The site on this DUF1638 domain-containing protein from Lachnospiraceae posed a mixed chemical problem: nonpolar and aromatic side chains that favor burial lay among charged groups that need water or a polar partner. Every structure and binding effect described here was computed, and none was measured.

Target sequence: MSRMIVACKTLKNELNTAMAVCGCSYEIRWIESGLHNFPKKLHNTLQDILDQCVGCDEVLLVMGVCGNSVVGIRTHGFKLVIPRIDDCISLLLGSVAQRRHSSVSGSTYFMTEGWLEGERNIWKEYEYTVNKYGAELGQEIFDTMFQNYRNLALIDTGCYDMKKAIVETQEIAKKLNLTYIQIPGTIDYLIELLSLEWDPERFIIVEPHSSLEMSKCTCQ

Starting binder: SIERLVEKVIRDFRKLIRNDKKIDEAEIFYGYYYSMKDVLDLVLAGKLTSKQIDEIIEKLKKKF

Modelled complex:
């Protein structure tokens, strides 16, 4: 039984830790961060990677993408396992319900080191927008989109240098007039995926030589 | 004027975002964010009228 992982780069630290905990080592195909904003591009990128997964029996998707972007995805000679979770934040908090509880009293922007190092995060969007449109218009654009956010949350998954991430995130929160909070995260969803015993309430299984039908893409 | 159209874009997107109950979904949030920046780029280039801005806003309301 040979397996491959297809994973979002923002989850690299957590995936590496989960693999070490489970004592497994699979070939990983990485998806660049930021594609979740472009559902058609994400679908096509994922399909292209899956079309290149030859000679394996199972592909594990380490990504929170349950929803319209994965409907119609096709398998070849492998089974595809997809978490029933709509984004990577909910995955790292353990459930959609836990994500909702963690957004207490207002909109919360969530980060890990993966977001801090990634191509797109709240600070990089601010910098880009101010540099492109100037200080006044750039600030107005940013405020229009982010005016309802009150909190900047750093998720402590135990999988990265927390001291460095705290300093960096607190600086961002100060510059953007957001309240810094720290929220415990988990890699339990990743450990469950790597356990190879998939609860149908938490994972979608796409059989070999099949496609994911909309009626079967039920998310939390 | 271009300045008036910029003000209109900001106002119209602010209303659109405030009224969308699905705005907390990342796909929808960033879809609006990049759409607003694309529209502003076209306004600053002198390529959009007030009517065209209205048409874009109506399409965005129906997309989500």
């Amino acid at each position: 039984m040979s397996r491959m992982i297809v994973a979002c780069k923002t989850l690299k630290n957590e995936l590496n830790t989960a693999m070490a905990v489970c004592g497994c080592s699979y070939e990983i195909r990485w998806i660049e961060s930021g594609l979740h904003n472009f559902p058609k591009k994400l679908h096509n990128t994922l399909q292209d990677i899956l079309d290149q997964c030859v000679g394996c029996d199972e592909v594990l998707l380490v990504m929170g993408v349950c929803g319209n972007s994965v409907v119609g995805i096709r398998t070849h000679g492998f089974k595809l396992v997809i978490p029933r979770i709509d984004d990577c934040i909910s995955l790292l908090l353990g459930s959609v319900a836990q994500r909702r509880h963690s957004s207490v009293s207002g909109s919360t922007y969530f980060m890990t080191e993966g977001w801090l190092e990634g191509e797109r995060n709240i600070w990089k969007e601010y910098e880009y927008t101010v540099n492109k449109y100037g200080a006044e218009l750039g600030q107005e654009i940013f405020d229009t989109m982010f005016q309802n956010y009150r909190n900047l949350a750093l998720i402590d998954t135990g999988c990265y240098d927390m001291k460095k991430a705290i300093v960096e995130t607190q600086e961002i929160a100060k510059k953007l007039n957001l309240t810094y909070i720290q929220i415990p995260g988990t890699i339990d969803y990743l450990i469950e995926l790597l356990s190879l015993e998939w609860d149908p309430e938490r994972f979608i299984i796409v059989e070999p030589h099949s496609s994911l039908e909309m009626s079967k893409c039920t998310c939390q | 004027s271009i300045e008036r159209l910029v003000e209109k874009v900001i106002r119209d997107f602010r209303k659109l975002i405030r009224n969308d109950k699905k705005i907390d979904e990342a796909e929808i949030f960033y879809g609006y964010y990049y759409s607003m920046k694309d529209v502003l780029d076209l306004v600053l280039a002198g390529k959009l009228t007030s009517k065209q801005i209205d048409e874009i806003i109506e399409k965005l309301k129906k997309k989500f």

The starting design, the first reference, met the target mainly through helix 2. Binder F29, Y33, M36 and L40 covered target I141, M145 and F146, while binder Y34, K37 and D41 made polar contacts with target R120, E125 and K132. Helix 1 lay along target L137, E140, T144 and M145.

## Variant 1

R14->K with K37->E was predicted to impair binding severely. No reliable pose emerged. Binder R14 had hydrogen-bonded to target T144, and K37 had formed a salt bridge with target E125. Placing one carboxylate near another was a plausible cause, though the shorter residue at 14 may have contributed.

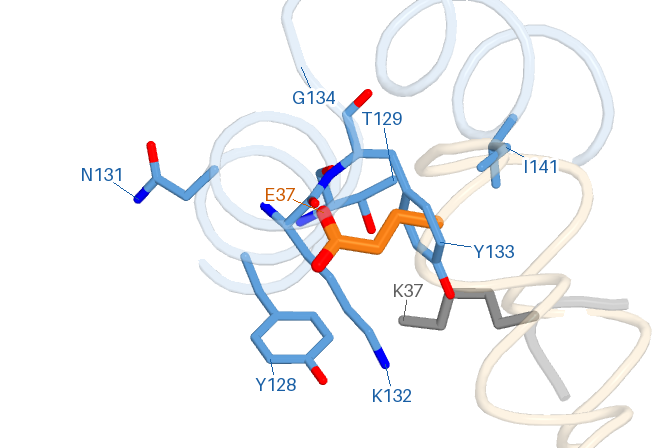
K37->E overlaid on the reference pose near target Y128, K132 and Y133, with the old side chain gray, the new one orange and target residues blue. Each close-up shows one of several predicted models, with close polar atoms joined by dashes; a bond that most other predictions lack is treated as absent in the text.

## Variant 2

With I10->D and Y30->T, computed binding fell sharply. The model could not place the binder with confidence. Binder I10 had rested against target E140, which aspartate might repel, and threonine probably lacked the reach of Y30 toward target N37.

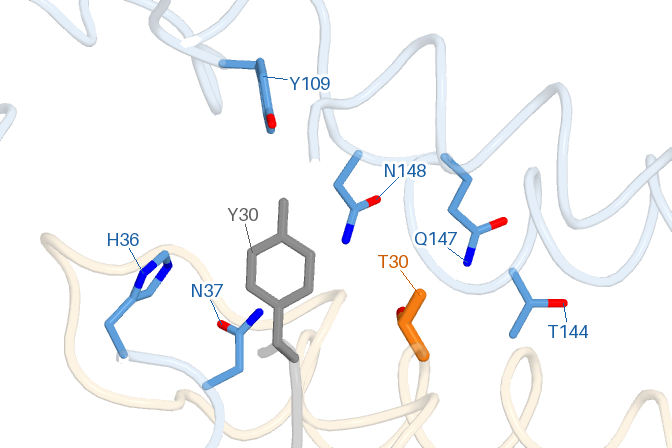
Y30->T overlaid on the reference pose near target H36, N37 and Y109.

## Variant 3

Y30->Q plus L44->P was much less likely to bind, by the model. The pose became uncertain. Glutamine removed the ring beside target N37, while proline replaced a leucine touching target Y133 and may have distorted helix 2.

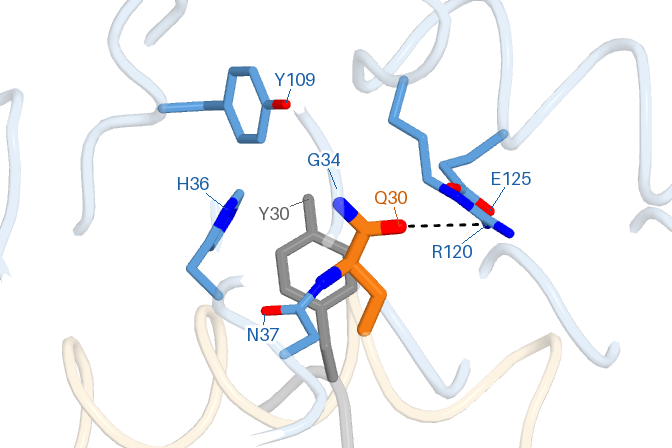
Y30->Q near target H36, N37 and R120.

## Variant 4

A26->V with D41->E was computed to be strongly unfavorable. No dependable complex resulted. Binder A26 had no steady contact, but D41 had bonded to target K132 and Y133. Glutamate kept the charge, so its extra length, or the branched valine in helix 2, may have been at fault.

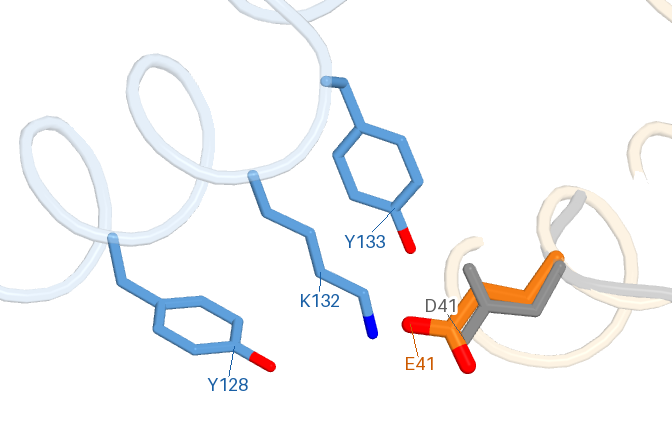
D41->E overlaid on the reference pose beside target Y128, K132 and Y133.

## Variant 5

The modelled interaction became far weaker with F29->K and D41->T. The binder's placement was unresolved. Lysine put a charge where a ring had covered target M145 and F146, and threonine could not form the salt bridge to target K132. Either could have been costly.

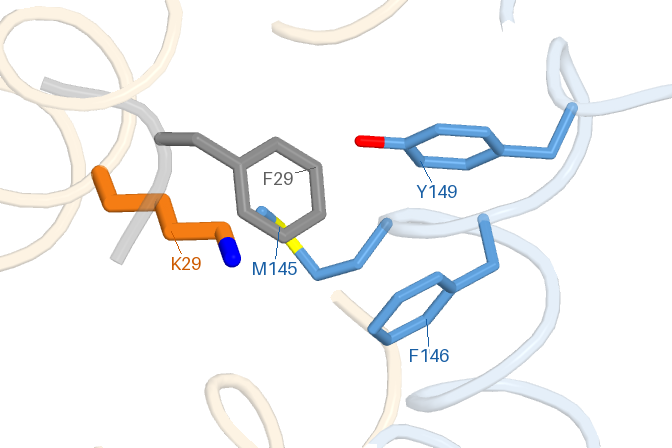
F29->K overlaid on the reference pose by target M145, F146 and Y149.

## Variant 6

F13->M and L40->T sent computed binding far down. No convincing pose remained. Binder F13 had only grazed target T144, whereas L40 had packed against target I141, a nonpolar partner probably less suited to small, polar threonine.

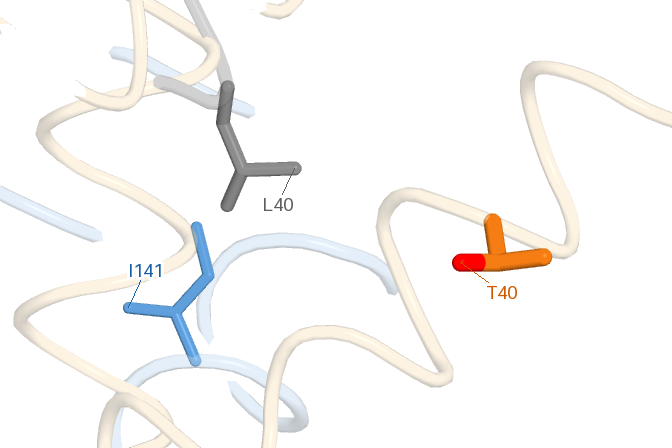
L40->T overlaid on the reference pose next to target I141.

## Variant 7

R14->D with E27->K was predicted to impair binding greatly. These two charge reversals left no trustworthy pose. Aspartate probably could not reproduce the hydrogen bond from binder R14 to target T144, and lysine altered the residue lying against target P39.

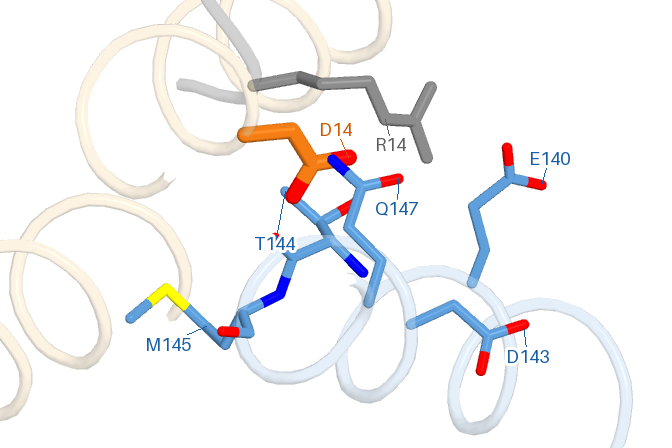
R14->D overlaid on the reference pose near target E140, D143 and T144.

## Variant 8

By the model, I17->T plus Y30->F made binding far less likely. The docking was again uncertain. Threonine offered target M145 less nonpolar surface than binder I17 had. Phenylalanine kept the ring that had faced target N37, but the lost hydroxyl could also have mattered.

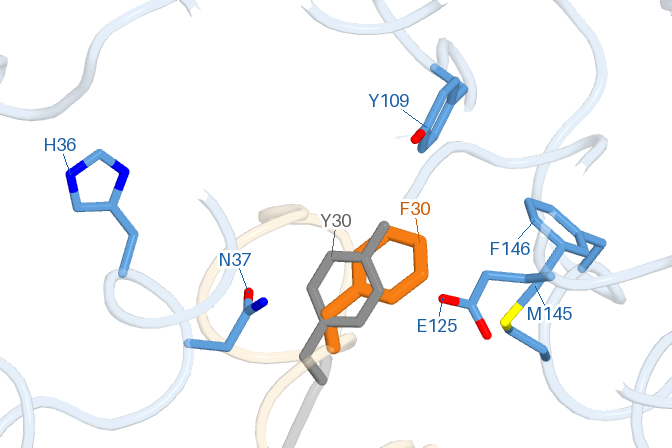
Y30->F near target H36, N37 and Y109.

## Variant 9

M36->Y and D41->Q were computed to be highly unfavorable. No arrangement was predicted with confidence. Flexible binder M36 had fitted among target I141, T144 and M145, where a rigid ring might clash, and glutamine removed the charge paired with target K132.

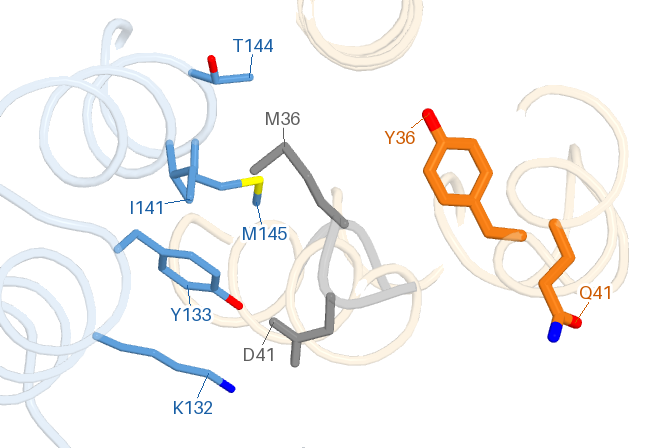
M36->Y and D41->Q overlaid on the reference pose by target K132, Y133, I141 and M145.

## Variant 10

F29->H with L40->F weakened the modelled interaction greatly. Binder H29 hydrogen-bonded to the backbone of target M145 but gave up the packing on M145 and F146. F40 touched target Y133 as well as I141, while binder K37 stopped packing on Y133 and R14 lost its bond to target T144. The new contacts apparently could not offset those losses.

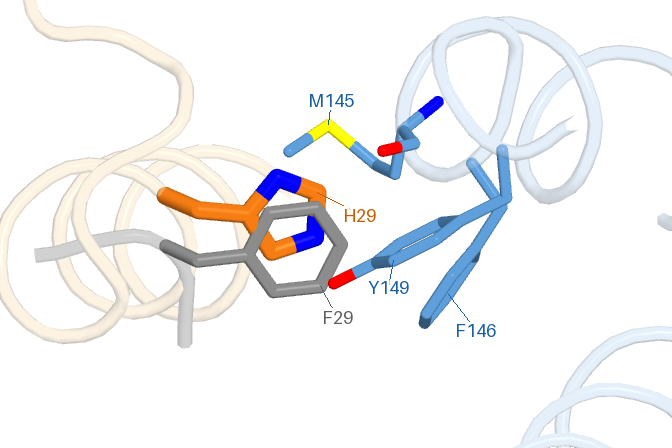
F29->H beside target M145, F146 and Y149.

## Variant 11

D24->Y with E27->D was predicted to improve binding. Loop residue 24 had no steady contact before or after, and D27 still lay against target P39, so local contacts did not explain the gain. Elsewhere, binder R14 gained a backbone hydrogen bond with target Q147, and I17 reached target T144 and Q147, suggesting that helix 1 settled differently. This variant became the reference.

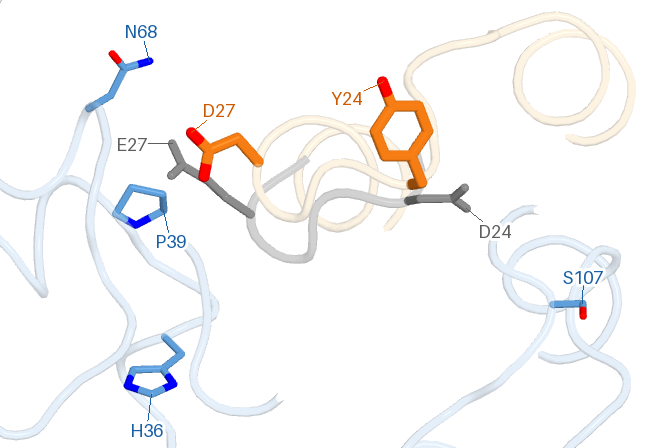
D24->Y and E27->D near target H36, P39 and S107.

## Variant 12

Computed binding went up with F29->W and K37->R. Tryptophan kept target M145 and F146, exchanged Y149 for I122 and F142, and hydrogen-bonded to the M145 backbone, apparently combining nonpolar cover with a polar contact. In the reference, binder K37 had only packed on target Y133. Arginine added a salt bridge to target E125 and a hydrogen bond and packing with Y128, despite approaching positive K132. Binder I23 and Y24 also engaged target N148. Both substitutions were carried forward, their separate shares unknown.

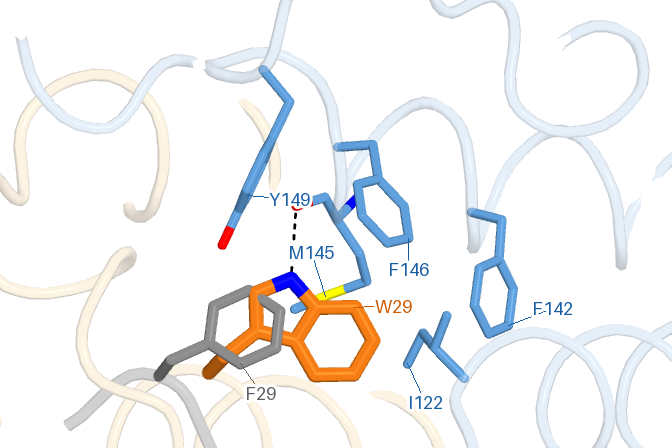
F29->W among target I122, F142, M145 and F146.

## Variant 13

W29->F with Y30->W left computed binding about the same. Binder F29 lost target F142 and the backbone bond but touched Y149, while W30 extended from target N37 to I122 and E125. The changes may have balanced, or both positions may tolerate either ring. The reference stayed.

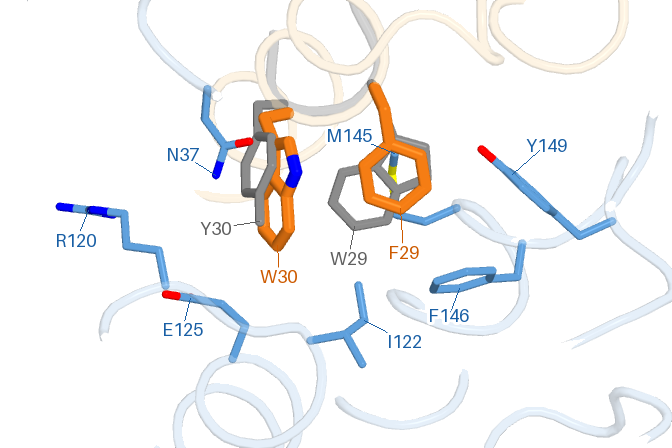
W29->F and Y30->W near target N37, I122, E125 and F146.

## Variant 14

A26->P and D27->S strengthened the modelled interaction. Contacts gave no clear reason: binder 26 still only brushed target N37, 27 still met target P39, and binder R37 even lost its hydrogen bond to target Y128. Proline may have steadied the beginning of helix 2, where it is commonly tolerated. This became the reference.

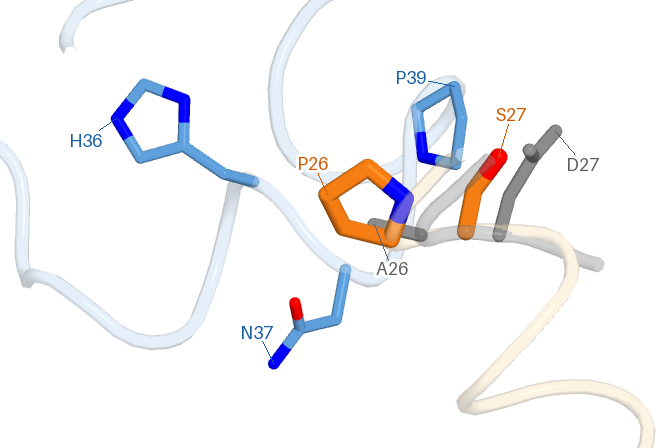
A26->P and D27->S near target H36, N37 and P39.

## Variant 15

W29->F plus V39->I was computed to be roughly neutral. Binder 29 again traded target F142 and the backbone bond for Y149, and Y30 gained a hydrogen bond to target Y109. Binder 39 had no steady contact in either form, suggesting that phenylalanine served about as well as tryptophan. Neither substitution was kept.

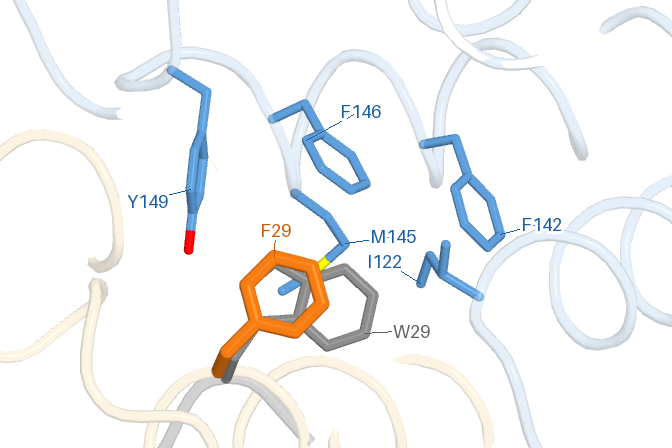
W29->F beside target F142, M145, F146 and Y149.

## Variant 16

With S35->I and R37->K, predicted binding was essentially unchanged. Binder 35 stayed out of steady contact. Lysine lost target E125 and Y128 but hydrogen-bonded to T129, kept Y133 and no longer crowded K132, so the salt bridge seemed dispensable here. The reference was retained.

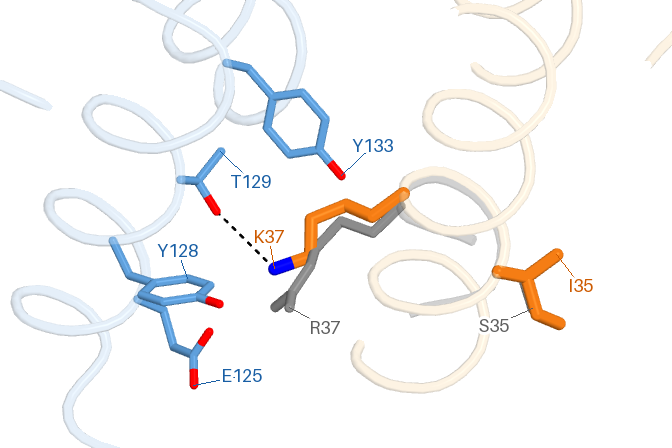
S35->I and R37->K with target E125, Y128, T129 and Y133.

## Variant 17

R18->Y with W29->M was computed to be unfavorable. Binder 18 only skimmed target Q147 and N148, as before. Methionine kept target M145 and F146 but lost F142 and the backbone bond, and binder I23 and Y24 lost contacts with target N148. Since phenylalanine had been tolerated without that bond, the missing ring was a plausible cause, though it was not isolated. The reference stood.

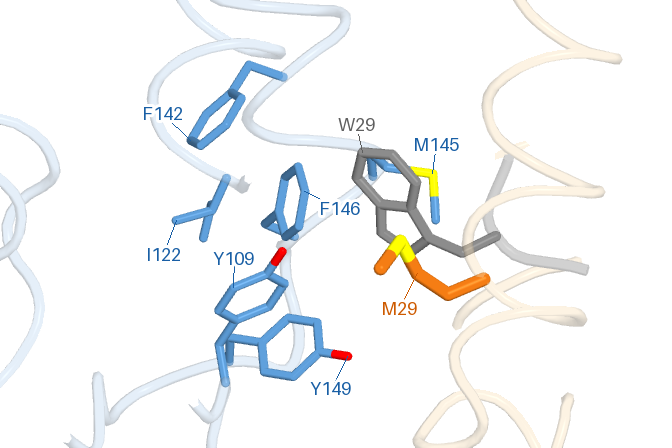
W29->M among target F142, M145, F146 and Y149.

## The resulting design

Variant 14 was the best overall, with a confidently modelled interface and far better predicted binding than the start. It carried D24->Y, A26->P, E27->S, F29->W and K37->R.

Final binder: SIERLVEKVIRDFRKLIRNDKKIYEPSIWYGYYYSMRDVLDLVLAGKLTSKQIDEIIEKLKKKF

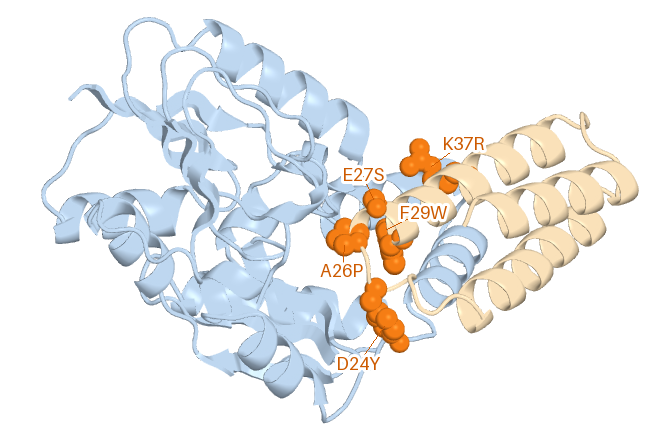
The final complex, with the target pale blue, the binder pale orange and side chains that differ from the start as orange spheres.

## What the predictions favored

The predictions favored a nonpolar center: tryptophan or phenylalanine at binder 29 against target M145 and F146, with binder I17, Y33, M36 and L40 covering target I141 and M145.

Around it, they favored arginine or lysine at binder 37 and aspartate at 41, facing target E125, K132 and Y133. Binder R14 bonded to target T144, and tyrosine or tryptophan suited binder 30 beside target N37. Binder Y33 and Y34, never varied, hydrogen-bonded to target E125. At the edge, binder Y24 met target S107, N148 and Y149, followed by P26 and S27 early in helix 2.

The changes to avoid were acids at binder 10, 14 or 37, polar residues or methionine at 29, threonine at 17, 30 or 40, bulky rings at 36 or 40, proline at 44 and replacement of D41. Each came paired with another substitution, so these cautions remained inferences.